# Side-chain swaps in a minibinder against a Nocardia MarR-type protein

The target is an HTH marR-type domain-containing protein from Nocardia.

Target sequence: MSTIVGGFATLHGALRAAERSWLRHLDAALCARQLSADQWAMLSKLSDQVGVTMSELAARAQLPPSSATRHADALAERGLIFRIAAEDDRRRILIGLTKRGTELVESVRCEESRAEEELRKRIGARSHAELLRLLEMVTDVPVAD

Starting binder sequence (72 residues): MSERFRRSLRRARLIIRALERQYPRDPEMRRLVEELERIIERAEADGDPEAFREDIYEFFDELHDALERKRR

Modelled complex:
């Protein structure tokens, strides 16, 4: 049994290490489905929407507009999204998931759920819930009580 | 009816208007508009967001294929 005792000197270091470890699980799921992290950010924001503008999608995915456009081109080429110019401005694009895109999003979410359950088993449900609560407390957002 | 469901119906209608404006004389696009109108009508009558979501995603496969054929 190997335990890292005193391996993290600061919260910042611990968070970076934990995030890198977690992202390896997500990266594997995305790689198996030929998706980049940026493409996943876009697809996941579409999953409960009928259609959004390209600018809205870029903002929600926290991507520069040029990057969002390039990724949208690639996703449309794979039949994962549709695109159509908006009624009032041909330069404004409406974007939505196709059925194939929806199925791909759900498959990644299944893998995420599986990874979350494995973490819960490893550290226990009580510890998992407490960890999430503590992380919320240290997150840079307005505090509501 | 939830606000998310109402918003989805409004956005589906925006797609209809975009198709009508960009492809006013295209028979394939007219068929797709009529299909989307039927999906919206059914959703409003049934009030079932899951059935609407299934219909709309299947419709979006067809829409994507049609738009790719025109993009050439």
């Amino acid at each position: 049994m190997s335990t890292i005792v005193g391996g993290f000197a600061t919260l910042h270091g611990a968070l970076r290490a934990a995030e890198r470890s977690w992202l390896r699980h997500l990266d594997a799921a995305l790689c198996a489905r030929q998706l980049s992290a940026d493409q996943w950010a876009m697809l996941s924001k579409l999953s409960d929407q009928v259609g959004v503008t390209m600018s809205e999608l870029a903002a929600r995915a926290q991507l520069p507009p040029s990057s969002a456009t390039r990724h949208a081109d690639a996703l449309a080429e794979r039949g994962l999204i549709f695109r159509i110019a908006a009624e009032d401005d041909r330069r404004r694009i409406l974007i939505g998931l196709t059925k194939r895109g929806t199925e791909l999003v759900e498959s990644v979410r299944c893998e995420e759920s599986r990874a979350e359950e494995e973490l819960r088993k490893r550290i226990g449900a009580r510890s998992h819930a407490e960890l999430l609560r503590l992380l919320e407390m240290v997150t840079d957002v307005p505090v509501a009580d | 009816m939830s606000e998310r469901f109402r918003r989805s119906l409004r956005r589906a209608r925006l797609i209809i208007r975009a198709l009508e404006r960009q492809y006013p004389r295209d028979p394939e696009m007219r068929r797709l508009v009529e299909e989307l109108e039927r999906i919206i009508e059914r959703a409003e009558a049934d009030g079932d967001p899951e059935a609407f979501r299934e219909d709309i995603y299947e419709f979006f496969d067809e829409l994507h294929d049609a738009l790719e054929r025109k993009r050439r």

All structures are computed, as is every verdict on whether a swap strengthens, weakens or maintains binding; nothing here is measured.

## Trial 1: L14M

Swapping L14 for methionine in the binder's first helix leaves predicted binding essentially unchanged. The leucine only grazes target L94, whereas the longer, more flexible methionine rests against it. Elsewhere, binder R17 gains a salt bridge to target E87, and binder Q22 loses contact with target A85. These small shifts bring no evident net benefit, so the starting sequence remains the working design.

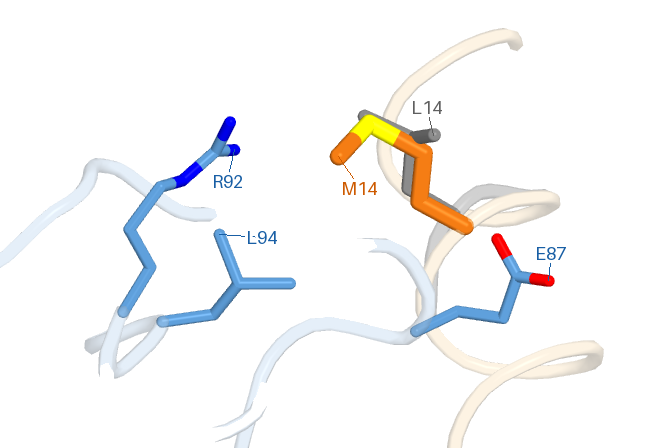
L14M near target E87, R92 and L94, with the old side chain in gray, the new one in orange and target residues in blue. These views use one predicted model apiece and draw its polar contacts as dashes; the text counts only contacts that most of the models share.

## Trial 2: E68M

The calculation neither favors nor disfavors E68M, in the binder's third helix. The glutamate lies near the like charge of target E77; methionine removes that pairing but only brushes target A76 and E77. Among other shifts, binder R17 and R53 form salt bridges with target E87 and D48, respectively, while binder Q22 leaves target A85. The repulsion may cost little, or its relief may be offset. E68 stays.

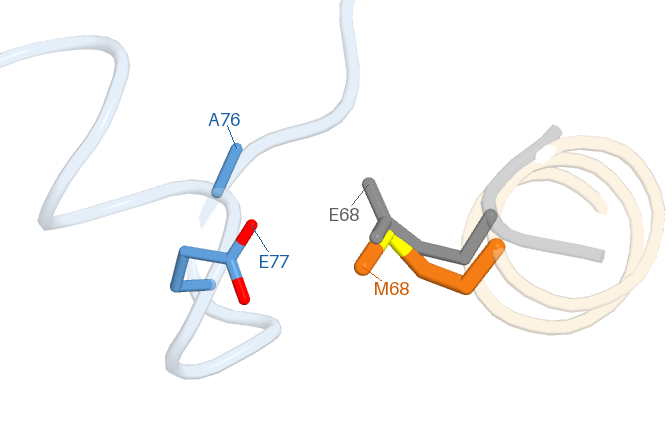
E68M beside target A76 and E77.

## Trial 3: R21Y

With R21Y, in the first helix, the design ranks about level with the working design. The arginine lies against target E87 and hydrogen-bonds to its backbone, but also sits near the positive target R90. Tyrosine removes the like-charge pairing and contacts both residues, though it gives up the hydrogen bond. Binder Q22 also loses its hold on target A85. Gains and losses plausibly cancel, and the swap is not kept.

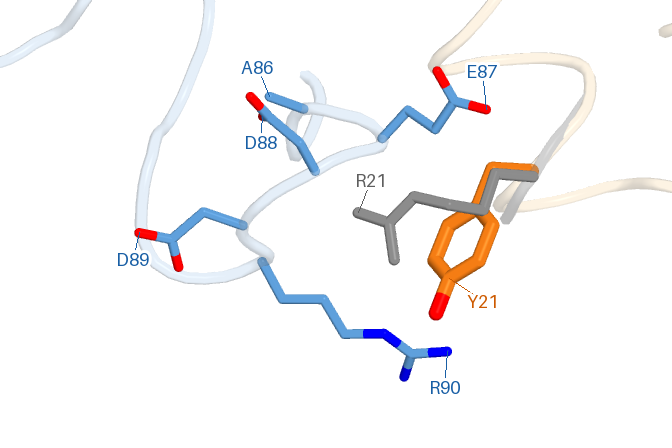
R21Y alongside the target loop from A86 to R90.

## Trial 4: R53M

Predicted binding is greatly improved by R53M, in the third helix. The arginine has no persistent partner on the target, whereas methionine settles against target D48 and V50. A flexible, nonpolar side chain probably suits this loop because it can cover the valine without bringing along a charge that needs water or a partner.

Nearby, binder Y57 moves its hydrogen bond from the backbone of target S47 to that of D48. Farther away, binder R17 pairs with target E87 and binder Q22 reaches target I84. R53M enters the working design.

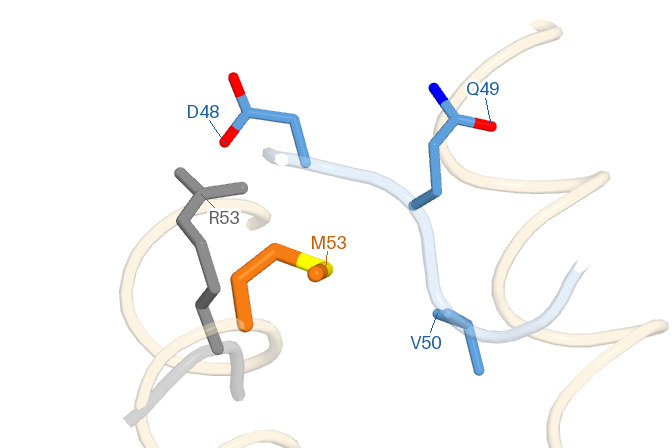
R53M at target D48, Q49 and V50.

## Trial 5: E58K

E58K, also in the third helix, is expected to hurt binding. Both the old and new side chains make only marginal contact with target K99, so direct contacts do not explain the result. Charge offers a possible reason: the glutamate forms a salt bridge with K99 in the starting model, and lysine would turn any remaining attraction into repulsion. E58 is retained.

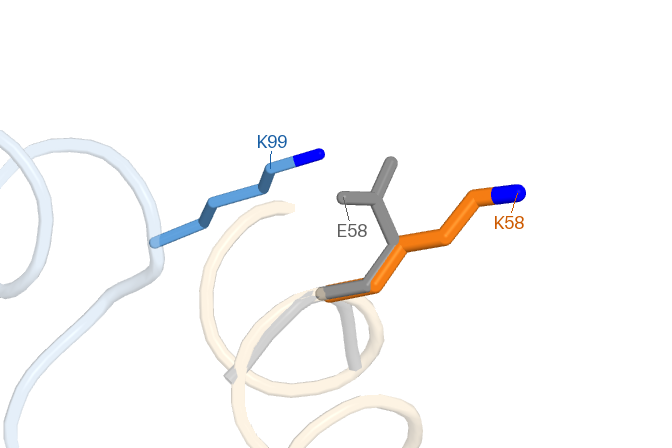
E58K next to target K99.

## Trial 6: S8T, R11Q, L19H and Y57W

Together, S8T, R11Q, L19H and Y57W rank far lower than the working design. The variant cannot be placed reliably on the target, so its contacts are unknown.

Before the swaps, binder S8 touches target V50, and binder L19 lies on target I84. Binder R11 hydrogen-bonds to target Q49 and the G51 backbone and forms a salt bridge with target E56. Binder Y57 rests among target L97, K99 and T102, with hydrogen bonds to the backbones of D48 and K99. Losing the arginine's charge or enlarging the tyrosine's ring could each be costly, but the trial does not separate the swaps. None is kept.

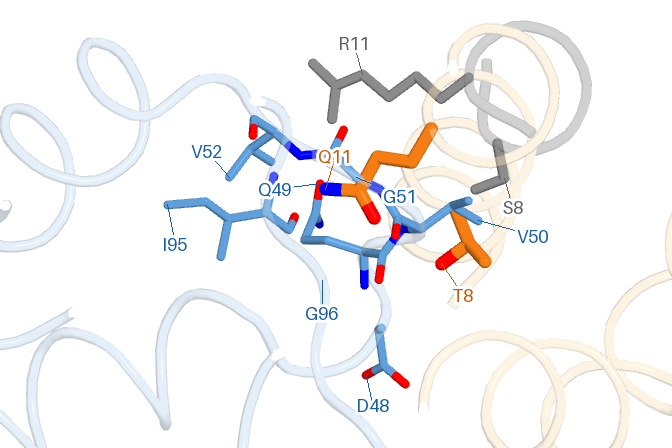
R11Q and S8T, laid onto the earlier design's pose, near target D48 to V52, I95 and G96.

## Trial 7: A12F, F60L, H64A and D65E

The calculation strongly disfavors the combination of A12F, F60L, H64A and D65E, and finds no dependable binding arrangement for it. In the working design, binder A12 only skims target V50, while binder F60 covers target V50, F82 and G96 to T98. Binder H64 hydrogen-bonds to the backbones of target A76 and I81, and binder D65 pairs with target R100.

Alanine cannot supply the histidine's hydrogen bonds, and phenylalanine adds considerable bulk at binder position 12. Either might contribute, though no single cause is established. The working design is unchanged.

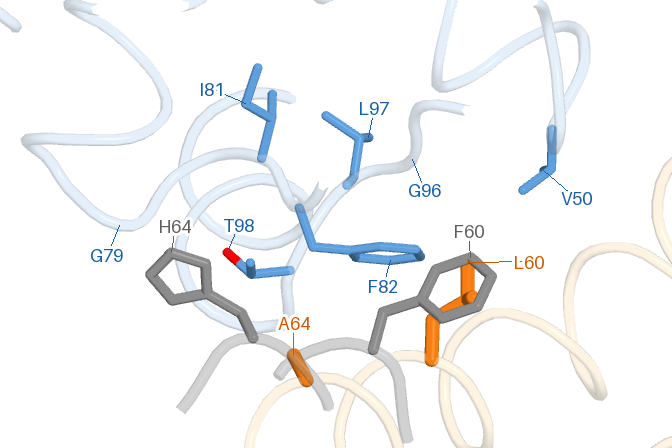
H64A and F60L with target V50, G79, I81, F82 and G96 to T98.

## Trial 8: Q22E, E58W, F60M and R71K

The variant carrying Q22E, E58W, F60M and R71K ranks much worse. Its position on the target is too uncertain to interpret. Beforehand, binder Q22 contacts target I84 and A85 and hydrogen-bonds to the A85 backbone, and binder F60 spans the patch around target F82. Binder E58 and R71 are only loosely associated with target K99 and R83, respectively.

A charged glutamate cannot donate a hydrogen bond as glutamine can, and tryptophan removes a negative charge near target K99. These remain possibilities only, and the whole set is dropped.

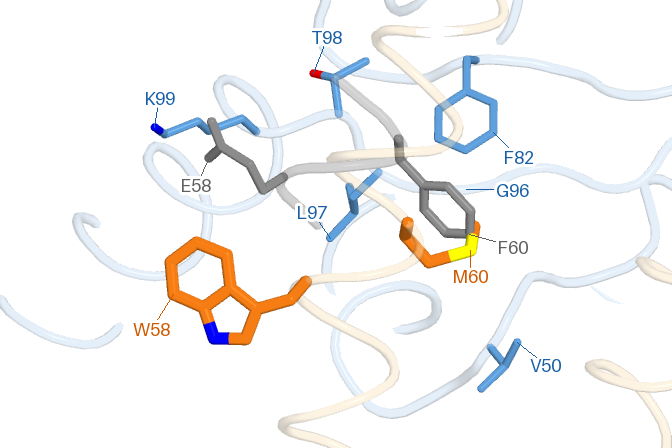
F60M and E58W near target V50, F82 and G96 to K99.

## Trial 9: R11F, A18F, H64M and D65W

Predicted binding is sharply reduced when R11F, A18F, H64M and D65W are made together, and no trustworthy complex emerges. The swaps remove the binder groups that form salt bridges with target E56 (from R11) and R100 (from D65), as well as the backbone-binding ring of H64. They also put a large ring where the small binder A18 fits against target I84 and A86.

Lost polar pairings and crowding are both plausible causes, but their shares cannot be assigned. None of these swaps is carried forward.

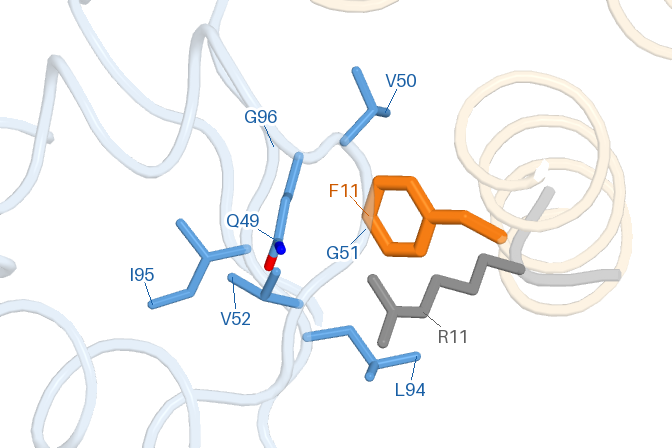
R11F beside target Q49 to V52 and L94 to G96.

## Trial 10: H64V

H64V, in the third helix, ranks lower than the working design. Valine still touches target F82 and T98, but loses the histidine's contacts with A76 and G79 and its hydrogen bonds to the A76 and I81 backbones. Elsewhere, the hydrogen bond from binder R11 to target Q49 disappears, as does the contact of binder Y57 with target L97. The likely lesson is that a nonpolar side chain leaves the target's backbone groups here unsatisfied. The swap is discarded.

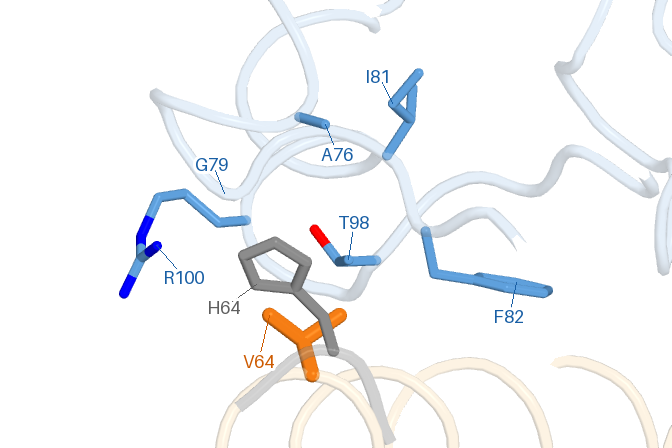
H64V among target A76, G79, I81, F82, T98 and R100.

## Trial 11: H64N

At the same position, H64N is favored by the calculation. Asparagine preserves the hydrogen bonds to the backbones of target A76 and I81, and now lies against I81 and F82. Binder L67 gains contact with target I84, and binder E68 with target A76, although the salt bridges from binder R4 to target D48 and from binder R17 to target E87 lapse.

Read with the valine result, this suggests that the site rewards hydrogen bonding, which a compact amide may deliver with a better fit than a ring. H64N joins R53M in the working design.

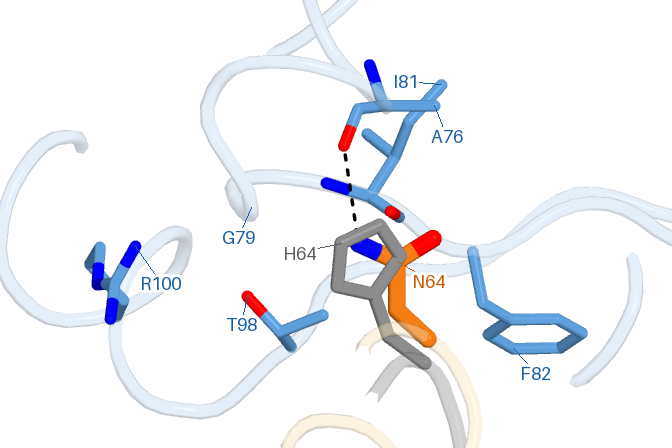
H64N among target A76, G79, I81, F82, T98 and R100.

## Trial 12: R11Q

On its own, R11Q in the first helix reduces predicted binding. Glutamine stays against target V50 and hydrogen-bonds to the G51 backbone, but cannot keep the arginine's salt bridge with target E56. That attraction appears to matter more than the arginine's proximity to the positive target R60, and a regained salt bridge between binder R17 and target E87 does not compensate. R11Q may therefore account for part of the loss in trial 6. The working design keeps R11.

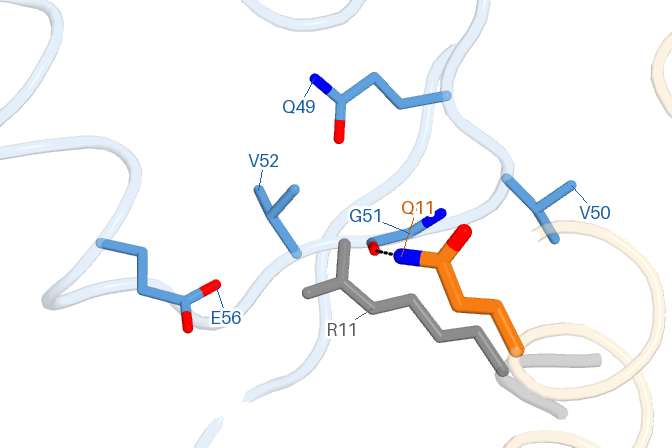
R11Q with target Q49 to V52 and E56.

## Trial 13: S8Q, I15V, L19I and F60A

As a group, S8Q, I15V, L19I and F60A are expected to help binding. In the first helix, Q8 trades the serine's simple contact with target V50 for a hydrogen bond to its backbone and a contact with Q49. Binder V15 and I19 keep their predecessors' nonpolar partners, target F82 and I84. In the third helix, A60 still touches target F82 and T98, but no longer reaches V50 or L97.

Binder I56 now meets target V50, binder M53 extends to target Q49, and binder R4 hydrogen-bonds to the target D48 backbone. Binder R17 and Q22 lose some contacts around target I84 to E87. Removing the phenyl ring may let the loop around target V50 nestle closer, but the gain can be credited only to the set. All four swaps enter the working design.

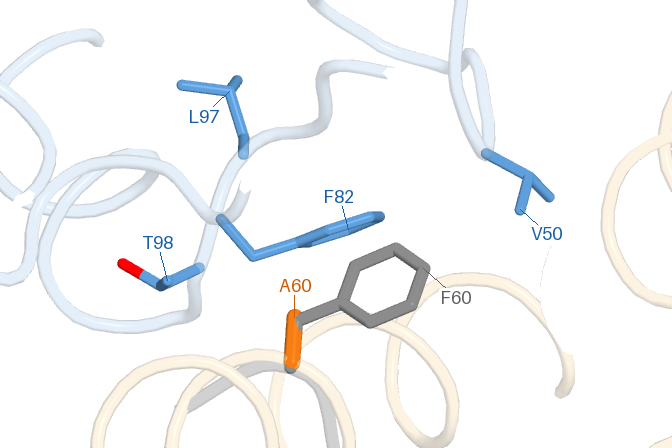
F60A facing target V50, F82, L97 and T98.

## Trial 14: Q8K

Q8K makes no appreciable difference to predicted binding. Lysine forms a salt bridge with target D48 and touches V50, replacing the glutamine's contact with Q49 and its hydrogen bond to the V50 backbone. Meanwhile, binder R4, F52 and M53 each lose an interaction with this target loop. The new charge pair seems merely to balance what is surrendered, and Q8 remains.

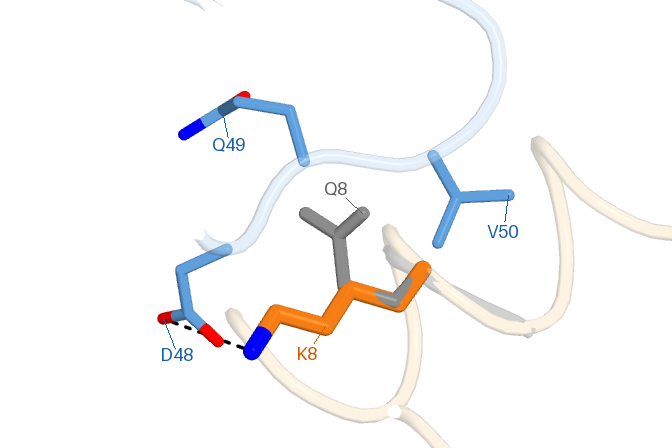
Q8K at target D48, Q49 and V50.

## Trial 15: A60Q

A60Q ranks far below the working design. Glutamine keeps contact with target F82 and adds a hydrogen bond to the L97 backbone, but loses T98. The neighboring target loop also changes its partners: binder Q8 shifts from Q49 and V50 to the D48 backbone, and binder R11 loses its hydrogen bond to G51.

Size alone is an unlikely explanation, since earlier designs accommodate phenylalanine here. More probably, a polar amide is poorly suited to this largely nonpolar patch and disturbs the fit around it. A60 is retained.

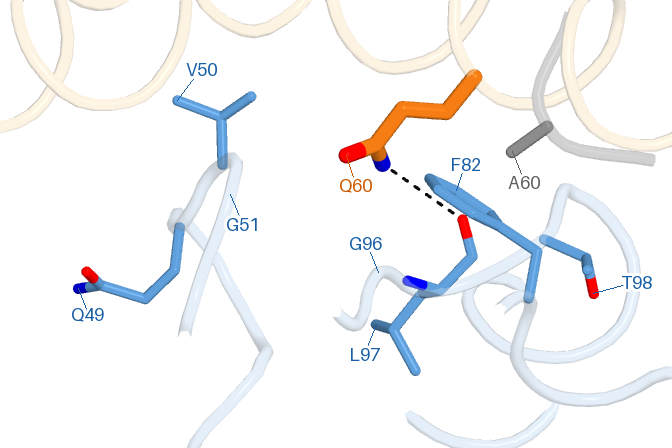
A60Q with target Q49 to G51, F82 and G96 to T98.

## Trial 16: R21K, F52W, Y57Q and E58Y

Combining R21K, F52W, Y57Q and E58Y is expected to hurt binding severely, and the variant has no credible placement on the target. In the working design, binder R21 and E58 form salt bridges with target D88 and K99, respectively, and binder F52 touches target V50. Binder Y57 lies across target L97 to K99 and T102 while hydrogen-bonding to the D48 backbone.

Glutamine lacks the tyrosine's broad ring, and tyrosine lacks the glutamate's charge. Both losses could matter, but neither is tested in isolation here. The working design stands.

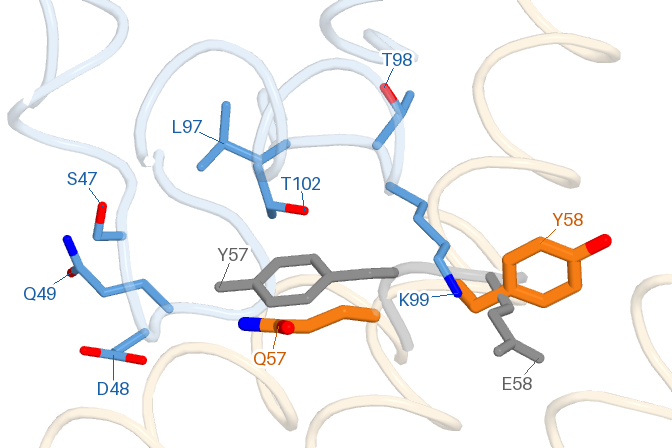
Y57Q and E58Y, laid onto the earlier design's pose, near target S47 to Q49, L97 to K99 and T102.

## The resulting design

The best design overall is the one from trial 13, carrying S8Q, I15V, L19I, R53M, F60A and H64N. It ranks far higher than the starting binder, and its interface is predicted with confidence.

Final binder sequence: MSERFRRQLRRARLVIRAIERQYPRDPEMRRLVEELERIIERAEADGDPEAFMEDIYEFADELNDALERKRR

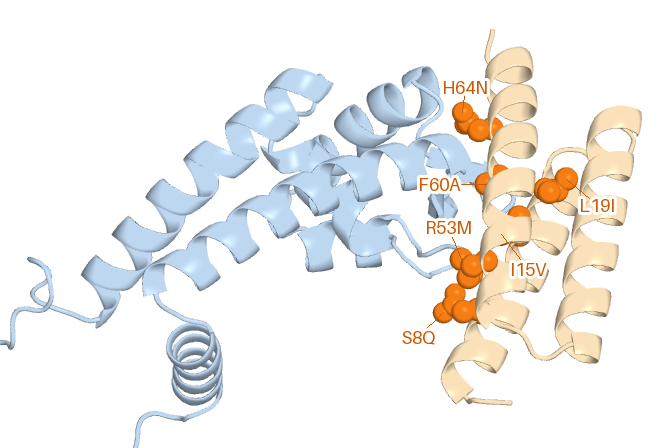
The whole final complex, with the target in pale blue, the binder in pale orange and the side chains that differ from the start as orange spheres.

## What the predictions favor against this target

The predictions favor nonpolar cover for target V50, supplied by binder F52, M53 and I56; methionine in place of arginine at position 53 gives the largest single-swap gain. Along the same target loop, binder position 8 does about equally well with glutamine or lysine. Position 11 prefers arginine, which pairs with target E56, over glutamine.

Target F82 and I84 form another nonpolar surface, met by binder V15, A18, I19, A60, L63 and L67. Binder position 60 works with alanine in the final setting and does poorly with glutamine. Beside this surface, position 64 appears to need hydrogen bonds to the backbones of target A76 and I81: asparagine ranks above histidine, and valine below it.

Around target L97 to T102, the best model uses the ring of binder Y57 and the acidic E58, D61 and D65, which complement target K99 and R100. Of these, only position 58 is tested alone. Binder positions 14, 21 and 68 tolerate the single swaps tried, without benefit.

The calculations argue against a positive charge at binder position 58, loss of the charge at 11, a polar side chain at 60 and a nonpolar one at 64. An added hydrogen bond or salt bridge is not enough to improve predicted binding when it displaces neighboring contacts.